A phenylalanine set among leucine and isoleucine side chains marks the binding site on the target, a bacterial HPt domain-containing protein. Polar and charged residues, carried on helices, border this hydrophobic patch. The binder is a nanobody of 113 residues, numbered sequentially along its chain rather than by an antibody scheme. All structures and effects on binding described here are computed predictions, and none has been measured.

The target sequence is: MEAINNLRSLGDEGDDTFLREIITIYLEDTPLRIADLKKSFHDGDKALFTRSAHTIKGSSANVGSSRVRSIAEQIEQRSKVEPIAGLADLIKELDQAYAEASKRLASYQV

The starting nanobody is: DVQLQASGGGSVQAGGSLRLSCVASQNIDDFFMIGWYRQVPGSQRERVALILAQMTIYAGSVEGRFTISRDNAKNSIYLQMNNLKPEDSAVYYCRAAGRNDYWGQGTQVTVSS

Folding the sequences together gives this model.
């Protein structure tokens, strides 16, 4: 909850408008980055694959999605030193972690 | 109060390039989020390119064609727009947000077929 508390501290006391906006951006953008990751995996596009994982890692850190961040970091780091074809299980884990994170974060939108 | 002055818009043919600039009256380091939005009349403003705590996020429709950058020494935010398409036509607004939320006045980009 440290990342959420940090975002909340940027607004006035009791005003979560900015926090909600950042969470909304994450929830709208991250599915697109995961789609890029999956497409680049299918196409063998290592550069887009690594870049997509990097973006998911940083965006997840901003909103405190620690499991998504950790898996995205593993995907990014391994994609730099081994063929991306071997990372299918990590992509599946990322998908599951995002589904769990998005359910939790949705409570901040309303 | 912070002033954001946007410039660099104009008319270009499809495939062309433009570079938008936004100058802030104070340090842009003070803001959690800086970046560019755009708006077509009758629609909501949409996110184009953002820097959030040193991470960069692009709208899917502009990724690979647009590049956001910053120059903290000049309190400036830039948007390099390449391979422009008619659907990129809009008023482009810079934004700096954190504890406070500031918007530039907008600069018109028009891309003709």
């Amino acid at each position: 909850m440290e990342a959420i508390n940090n975002l909340r501290s940027l607004g006035d006391e009791g005003d979560d408008t900015f926090l909600r906006e950042i969470i909304t951006i994450y929830l709208e953008d991250t599915p697109l980055r995961i789609a890029d990751l999956k497409k680049s995996f299918h196409d063998g596009d290592k550069a887009l694959f690594t870049r997509s994982a990097h973006t998911i890692k940083g965006s997840s850190a901003n909103v405190g999605s620690s499991r998504v961040r950790s898996i995205a970091e593993q995907i990014e780091q391994r994609s730099k030193v081994e063929p991306i074809a071997g990372l299918a299980d990590l992509i599946k884990e990322l998908d599951q972690a995002y589904a769990e994170a998005s359910k939790r974060l949705a409570s901040y939108q309303v | 109060d912070v002033q954001l002055q946007a410039s660099g818009g104009g008319s270009v043919q499809a495939g062309g390039s433009l570079r938008l600039s936004c100058v802030a009256s104070q340090n842009i380091d003070d803001f959690f989020m800086i970046g560019w939005y755009r708006q077509v009349p009758g629609s909501q403003r949409e996110r184009v390119a953002l820097i959030l705590a040193q991470m960069t996020i692009y709208a899917g429709s502009v990724e690979g064609r647009f590049t956001i950058s910053r120059d903290n020494a000049k309190n400036s935010i830039y948007l390099q727009m390449n391979n422009l398409k008619p659907e990129d036509s809009a008023v482009y607004y810079c934004r700096a947000a954190g504890r406070n939320d500031y918007w530039g006045q907008g600069t018109q980009v028009t891309v003709s077929s």

In the starting model, F32 and M33 of the binder's CDR1 and A97 of its CDR3 meet target F18. The binder's framework residue R47 lies against target I25 and forms a salt bridge with target E28, while framework E63 pairs with target R33. Each round mutates the current lead, the best design so far, and mutated positions always belong to the binder.

Round 1 introduces F32W+L52F. F32 nestles among target L7, L10, F18, I22 and N62, and L52, in CDR2, rests on target I22. Against the starting design, the pair is predicted to leave the nanobody a poorer binder. No reliable pose emerges; two larger side chains may crowd the same patch.

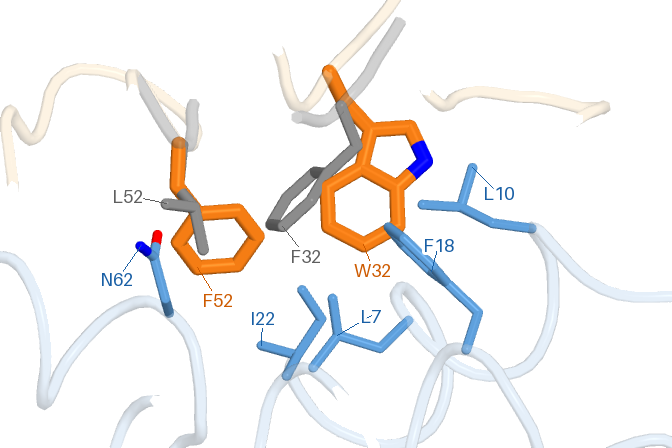
F32W+L52F laid onto the earlier pose near target L7, L10, F18, I22 and N62, with old side chains gray, new ones orange and target residues blue. Only one of the repeated predictions is pictured each time, with dashes for its possible hydrogen bonds; the text goes by what most predictions agree on, which may be fewer bonds.

Round 2 makes R95M+G98Q in CDR3, where R95 forms a salt bridge with target E21 and G98 grazes target L10 and F18. The variant is predicted to bind less tightly than the current lead. Its placement is uncertain. Methionine cannot replace the charge pairing, although the glutamine may also contribute.

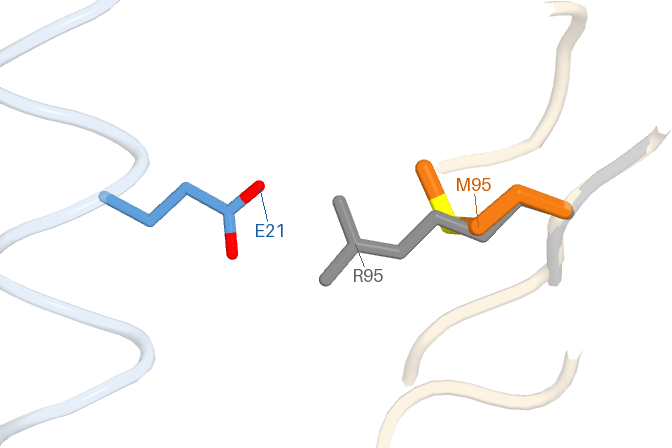
R95M laid onto the earlier pose beside target E21.

Round 3 combines Y58H, at a CDR2 position without steady target contact, with R95T, at the partner of target E21. Grafting them onto the current lead loosens its predicted grip. Again the complex is poorly defined, and the missing arginine is the common suspect.

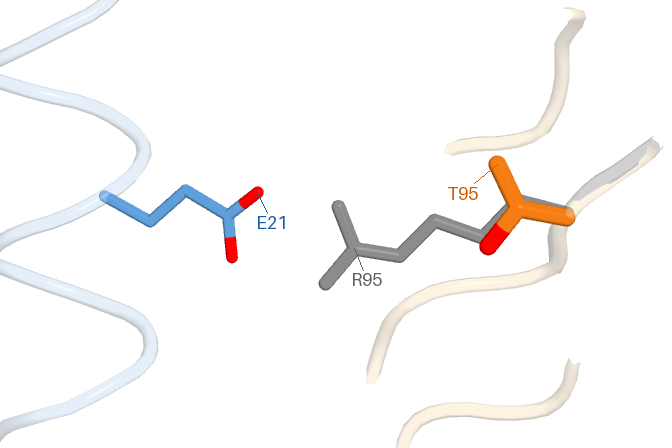
R95T laid onto the earlier pose beside target E21.

Round 4 tests D29S+A53N. The binder's D29, in CDR1, has no persistent contact, and A53, in CDR2, only brushes target N62. The mutations are predicted to make the nanobody a far better binder, and the variant becomes the current lead. S29 remains out of contact, but N53 hydrogen-bonds to target N62, as does the backbone of L52, which leaves target I22. Binder M55 now rests on target T55. The gain plausibly reflects a reseating of CDR2, though neither mutation is tested alone.

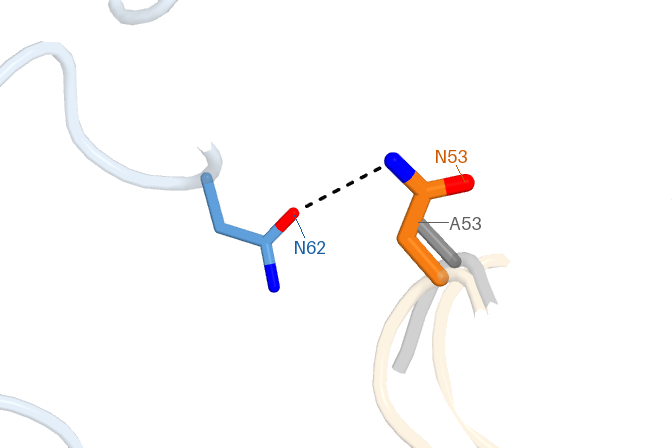
A53N beside target N62.

Round 5 brings T56S+R95Y, changing a CDR2 threonine that skims target T55 and the arginine paired with target E21. The modelled complex is far weaker than that of the current lead. No dependable pose results, probably because tyrosine offers the glutamate no positive charge.

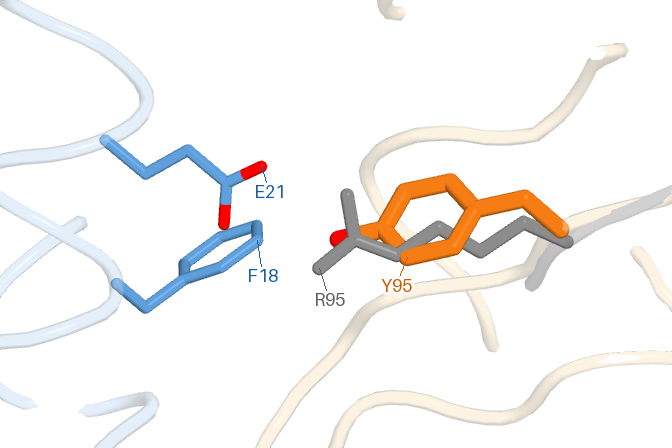
R95Y laid onto the earlier pose near target F18 and E21.

Round 6 applies M55T+R99G. M55 lies against target T55 and G58, while R99, in CDR3, leans on target L10 and hydrogen-bonds to the backbone of target S9. Grafting the pair onto the current lead improves its predicted grip, and both are carried forward. The new threonine keeps the methionine's partners, G99 makes a backbone-to-backbone hydrogen bond with target L10, and binder E63 gains a salt bridge with target R51. Smaller residues may let both loops settle more comfortably.

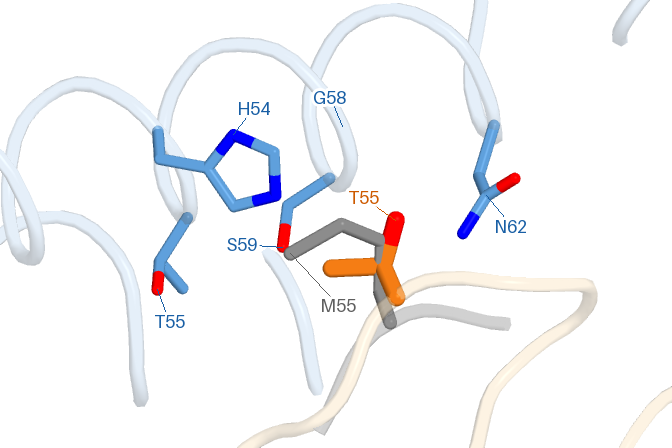
M55T near target H54, T55, G58, S59 and N62.

Round 7 examines N53H+G99W, at the residues hydrogen-bonded to target N62 and L10 respectively. Against the current lead, the result is predicted to be a poorer binder. W99 retains the backbone bond and adds packing on target L10 and G11, but H53 scarcely reaches target N62, and binder T55 loses touch with target T55. The added packing apparently fails to offset the disturbance of CDR2.

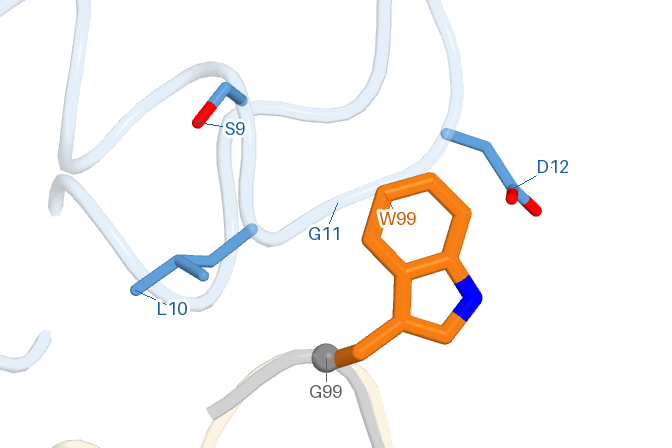
G99W near target S9, L10, G11 and D12.

Round 8 makes I57H+Y58L in CDR2. I57 rests on target D29, and Y58 now lightly touches target D29 and R33. The variant is expected to bind less tightly than the current lead. H57 adds a hydrogen bond to target D29 and L58 remains marginal, while the bridge from binder E63 to target R51 disappears. That exchange may be unfavorable.

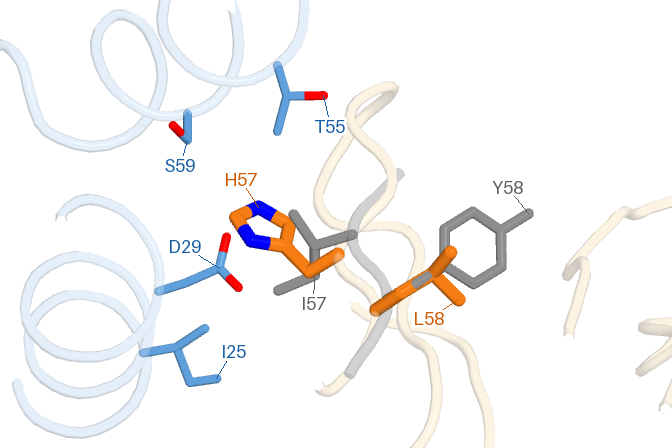
I57H+Y58L near target I25, D29, T55 and S59.

Round 9 introduces G98L+G99A, replacing the glycine that grazes target L10 and F18 and the one bonded to the target L10 backbone. These mutations loosen the current lead's predicted grip. L98 packs against target L10 and A99 keeps the backbone bond, so the contacts do not explain the decline. The loop may need glycine's conformational freedom.

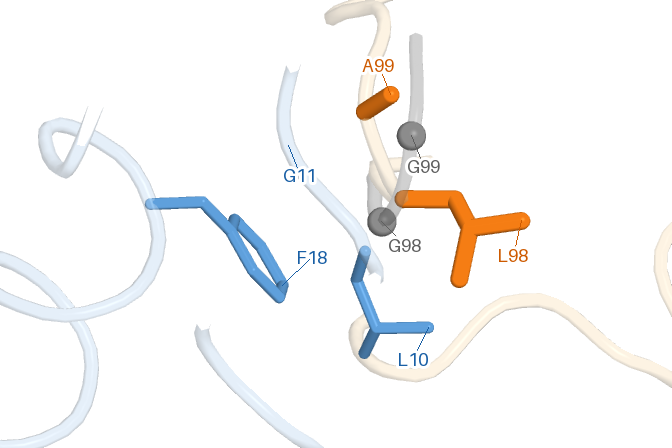
G98L+G99A near target L10, G11 and F18.

Round 10 tests F32Y+L52F, altering the ring in the hydrophobic patch and the leucine whose backbone bonds to target N62. The pair is predicted to leave the nanobody a far poorer binder than the current lead. The model cannot place it with confidence. As in round 1, both positions grow, so either could be responsible.

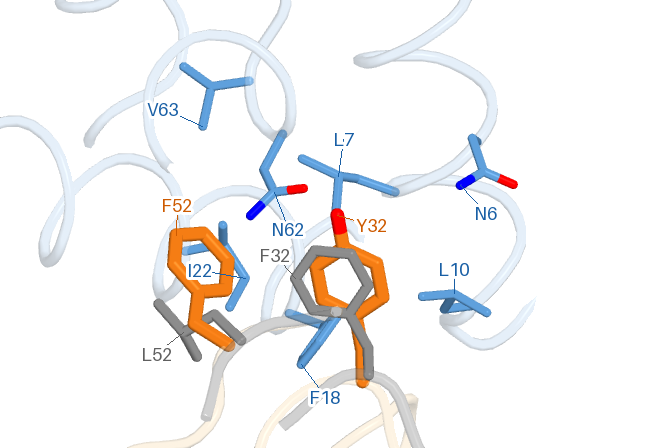
F32Y+L52F near target L7, L10, F18, I22 and N62.

Round 11 pairs F32Y, in the same patch, with A97V, at a residue now barely reaching target F18. The computed complex is much weaker than that of the current lead. Y32 keeps target L7, L10 and F18 but loses I22 and N62. V97 packs on target F18, binder Y37 hydrogen-bonds to target E21, and L52 settles against target I22 and N62, yet the bonds from E63 to target R51 and from G99 to target L10 vanish. The extra hydroxyl and bulk may shift the whole interface.

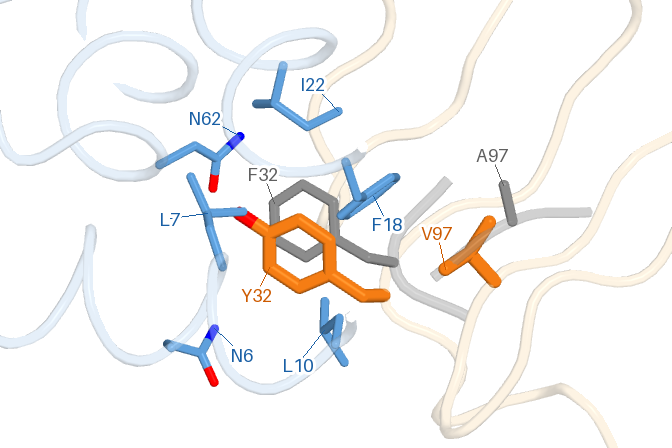
F32Y+A97V near target L7, L10, F18, I22 and N62.

Round 12 applies M33L+N100R. M33 rests on target F18, whereas N100, in CDR3, has no steady contact. Grafting these onto the current lead improves its predicted grip, and the variant takes its place. L33 still meets target F18 and R100 finds no lasting partner, leaving the gain unexplained by contacts. Leucine may fit the ring better, or arginine may suit the target's acidic surface from a distance.

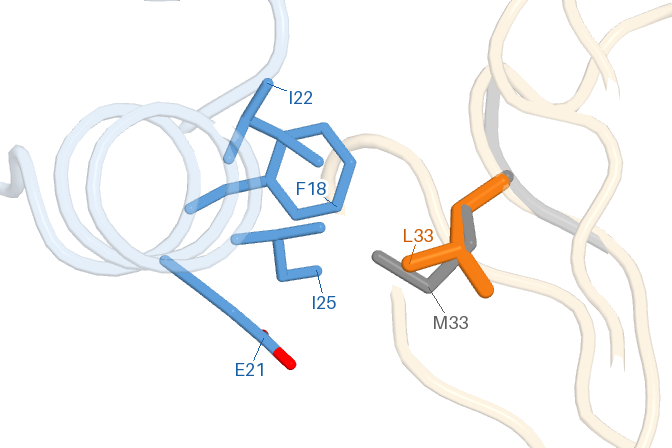
M33L near target F18, E21, I22 and I25.

Round 13 makes N53S+T56Q, changing the hydrogen-bond partner of target N62 and the threonine skimming target T55. Predicted binding is essentially unchanged, and the current lead stays. S53 and Q56 only brush those respective partners. The N53 hydrogen bond thus seems dispensable here, which cautions against crediting it alone for round 4.

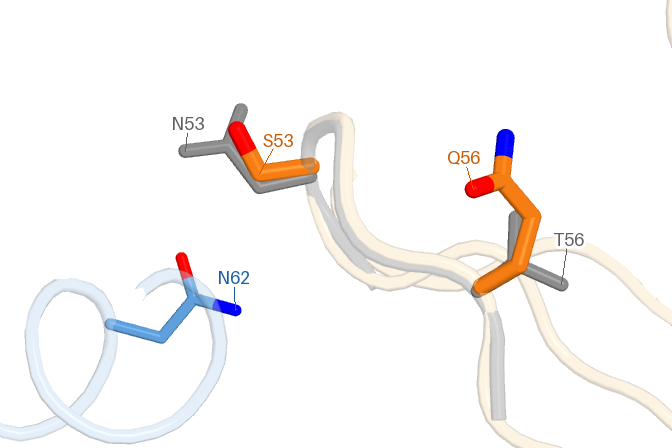
N53S+T56Q near target N62.

Round 14 introduces F32G+L50Q, at the ring in the hydrophobic patch and a CDR2 leucine grazing target I25. The variant is predicted to bind far less tightly than the current lead. It adopts a different pose, with G32 faintly touching target G58, S59 and N62, and Q50 against target F18. Removing the ring probably deprives the nanobody of its anchor.

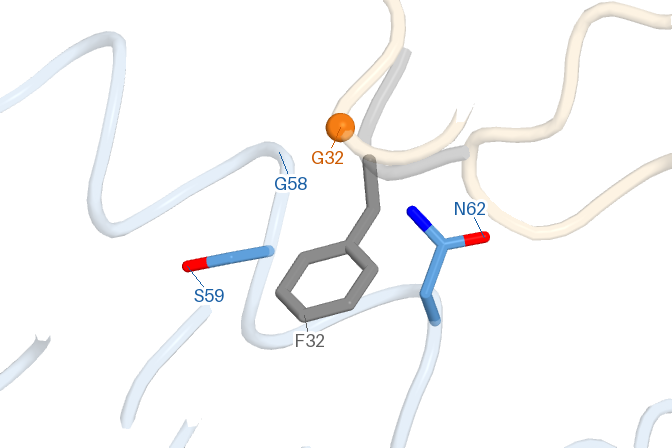
F32G near target G58, S59 and N62, with the old binder laid onto the new pose.

Round 15 combines T56Y, at the slight contact with target T55, and R95S, at the salt bridge with target E21. Together they greatly loosen the current lead's predicted grip. No credible pose remains, consistent with the earlier replacements of R95.

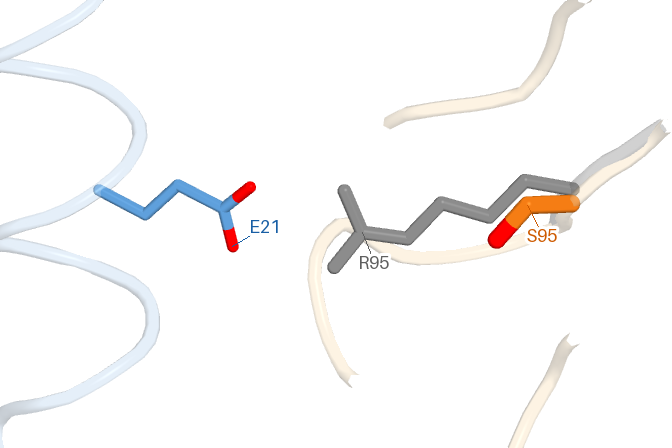
R95S laid onto the earlier pose beside target E21.

Round 16 tests T55A+Y58R. Binder T55 lies on target T55 and G58, and Y58 brushes target D29 and R33. Against the current lead, this is predicted to yield a poorer binder. A55 meets target G58 and S59 but no longer T55, and R58 gains no salt bridge. Alanine may be too small to cover this stretch of helix.

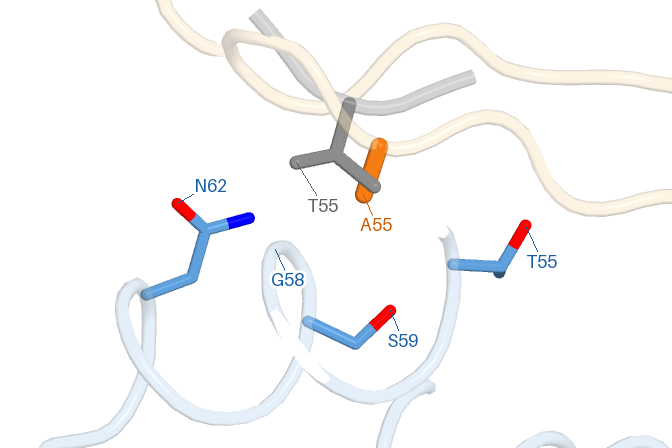
T55A near target T55, G58, S59 and N62.

Round 17 makes R95G+G99Y, at the CDR3 links to target E21 and L10. The modelled complex is far weaker than that of the current lead. Its geometry is unresolved, and both the lost charge and the added bulk are plausible causes.

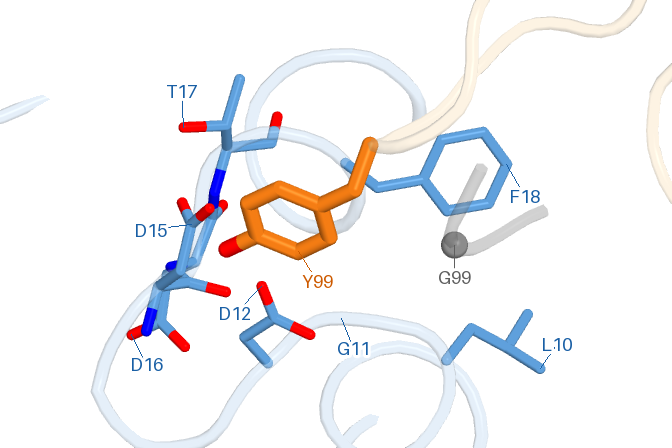
G99Y laid onto the earlier pose near target L10, G11, D12 and F18.

Round 18 applies F32M+G99Y, at the ring in the hydrophobic patch and the glycine bonded to target L10. Grafting them onto the current lead sharply loosens its predicted grip. M32 keeps target L7, L10, F18 and N62 but yields I22 to binder L52, while Y99 loses the backbone bond and hardly touches target L10. A flexible chain may fill the patch less well than a ring, though the tyrosine could equally be at fault.

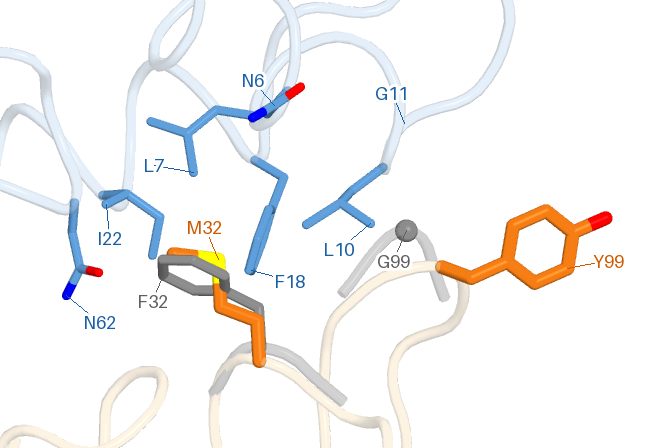
F32M+G99Y near target L7, L10, G11, F18, I22 and N62.

The best design overall is that of round 12, carrying D29S+M33L+A53N+M55T+R99G+N100R. Its interface is confidently modelled, and it is predicted to bind far better than the starting nanobody.

Its sequence is: DVQLQASGGGSVQAGGSLRLSCVASQNISDFFLIGWYRQVPGSQRERVALILNQTTIYAGSVEGRFTISRDNAKNSIYLQMNNLKPEDSAVYYCRAAGGRDYWGQGTQVTVSS

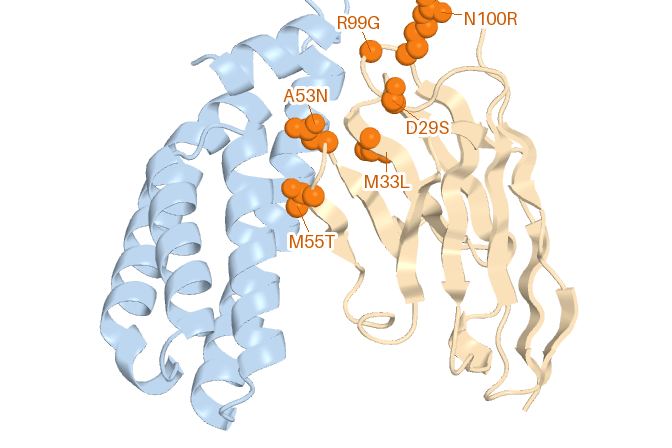
The final complex, with the target pale blue, the binder pale orange and side chains that differ from the start shown as orange spheres.

Because mutations come in pairs, the preferences of this target remain inferences. The predictions favor phenylalanine at binder position 32, filling the patch around target L7, L10, F18 and I22, with leucine at 33 against target F18. They favor arginine at 95 opposite target E21, since every variant lacking it fares worse and loses a defined pose. The best design also retains the framework salt bridges from R47 to target E28 and from E63 to target R51.

In CDR2, the predictions favor leucine at 52 with its backbone bonded to target N62, a small polar residue at 53, threonine at 55 against the target helix, and isoleucine at 57 on target D29. In CDR3, they favor glycines at 98 and 99, the latter bonded to the backbone of target L10. They disfavor replacing F32, removing the charge at 95, and adding bulk at 52 or 97 to 99, even where the larger side chain makes new contacts.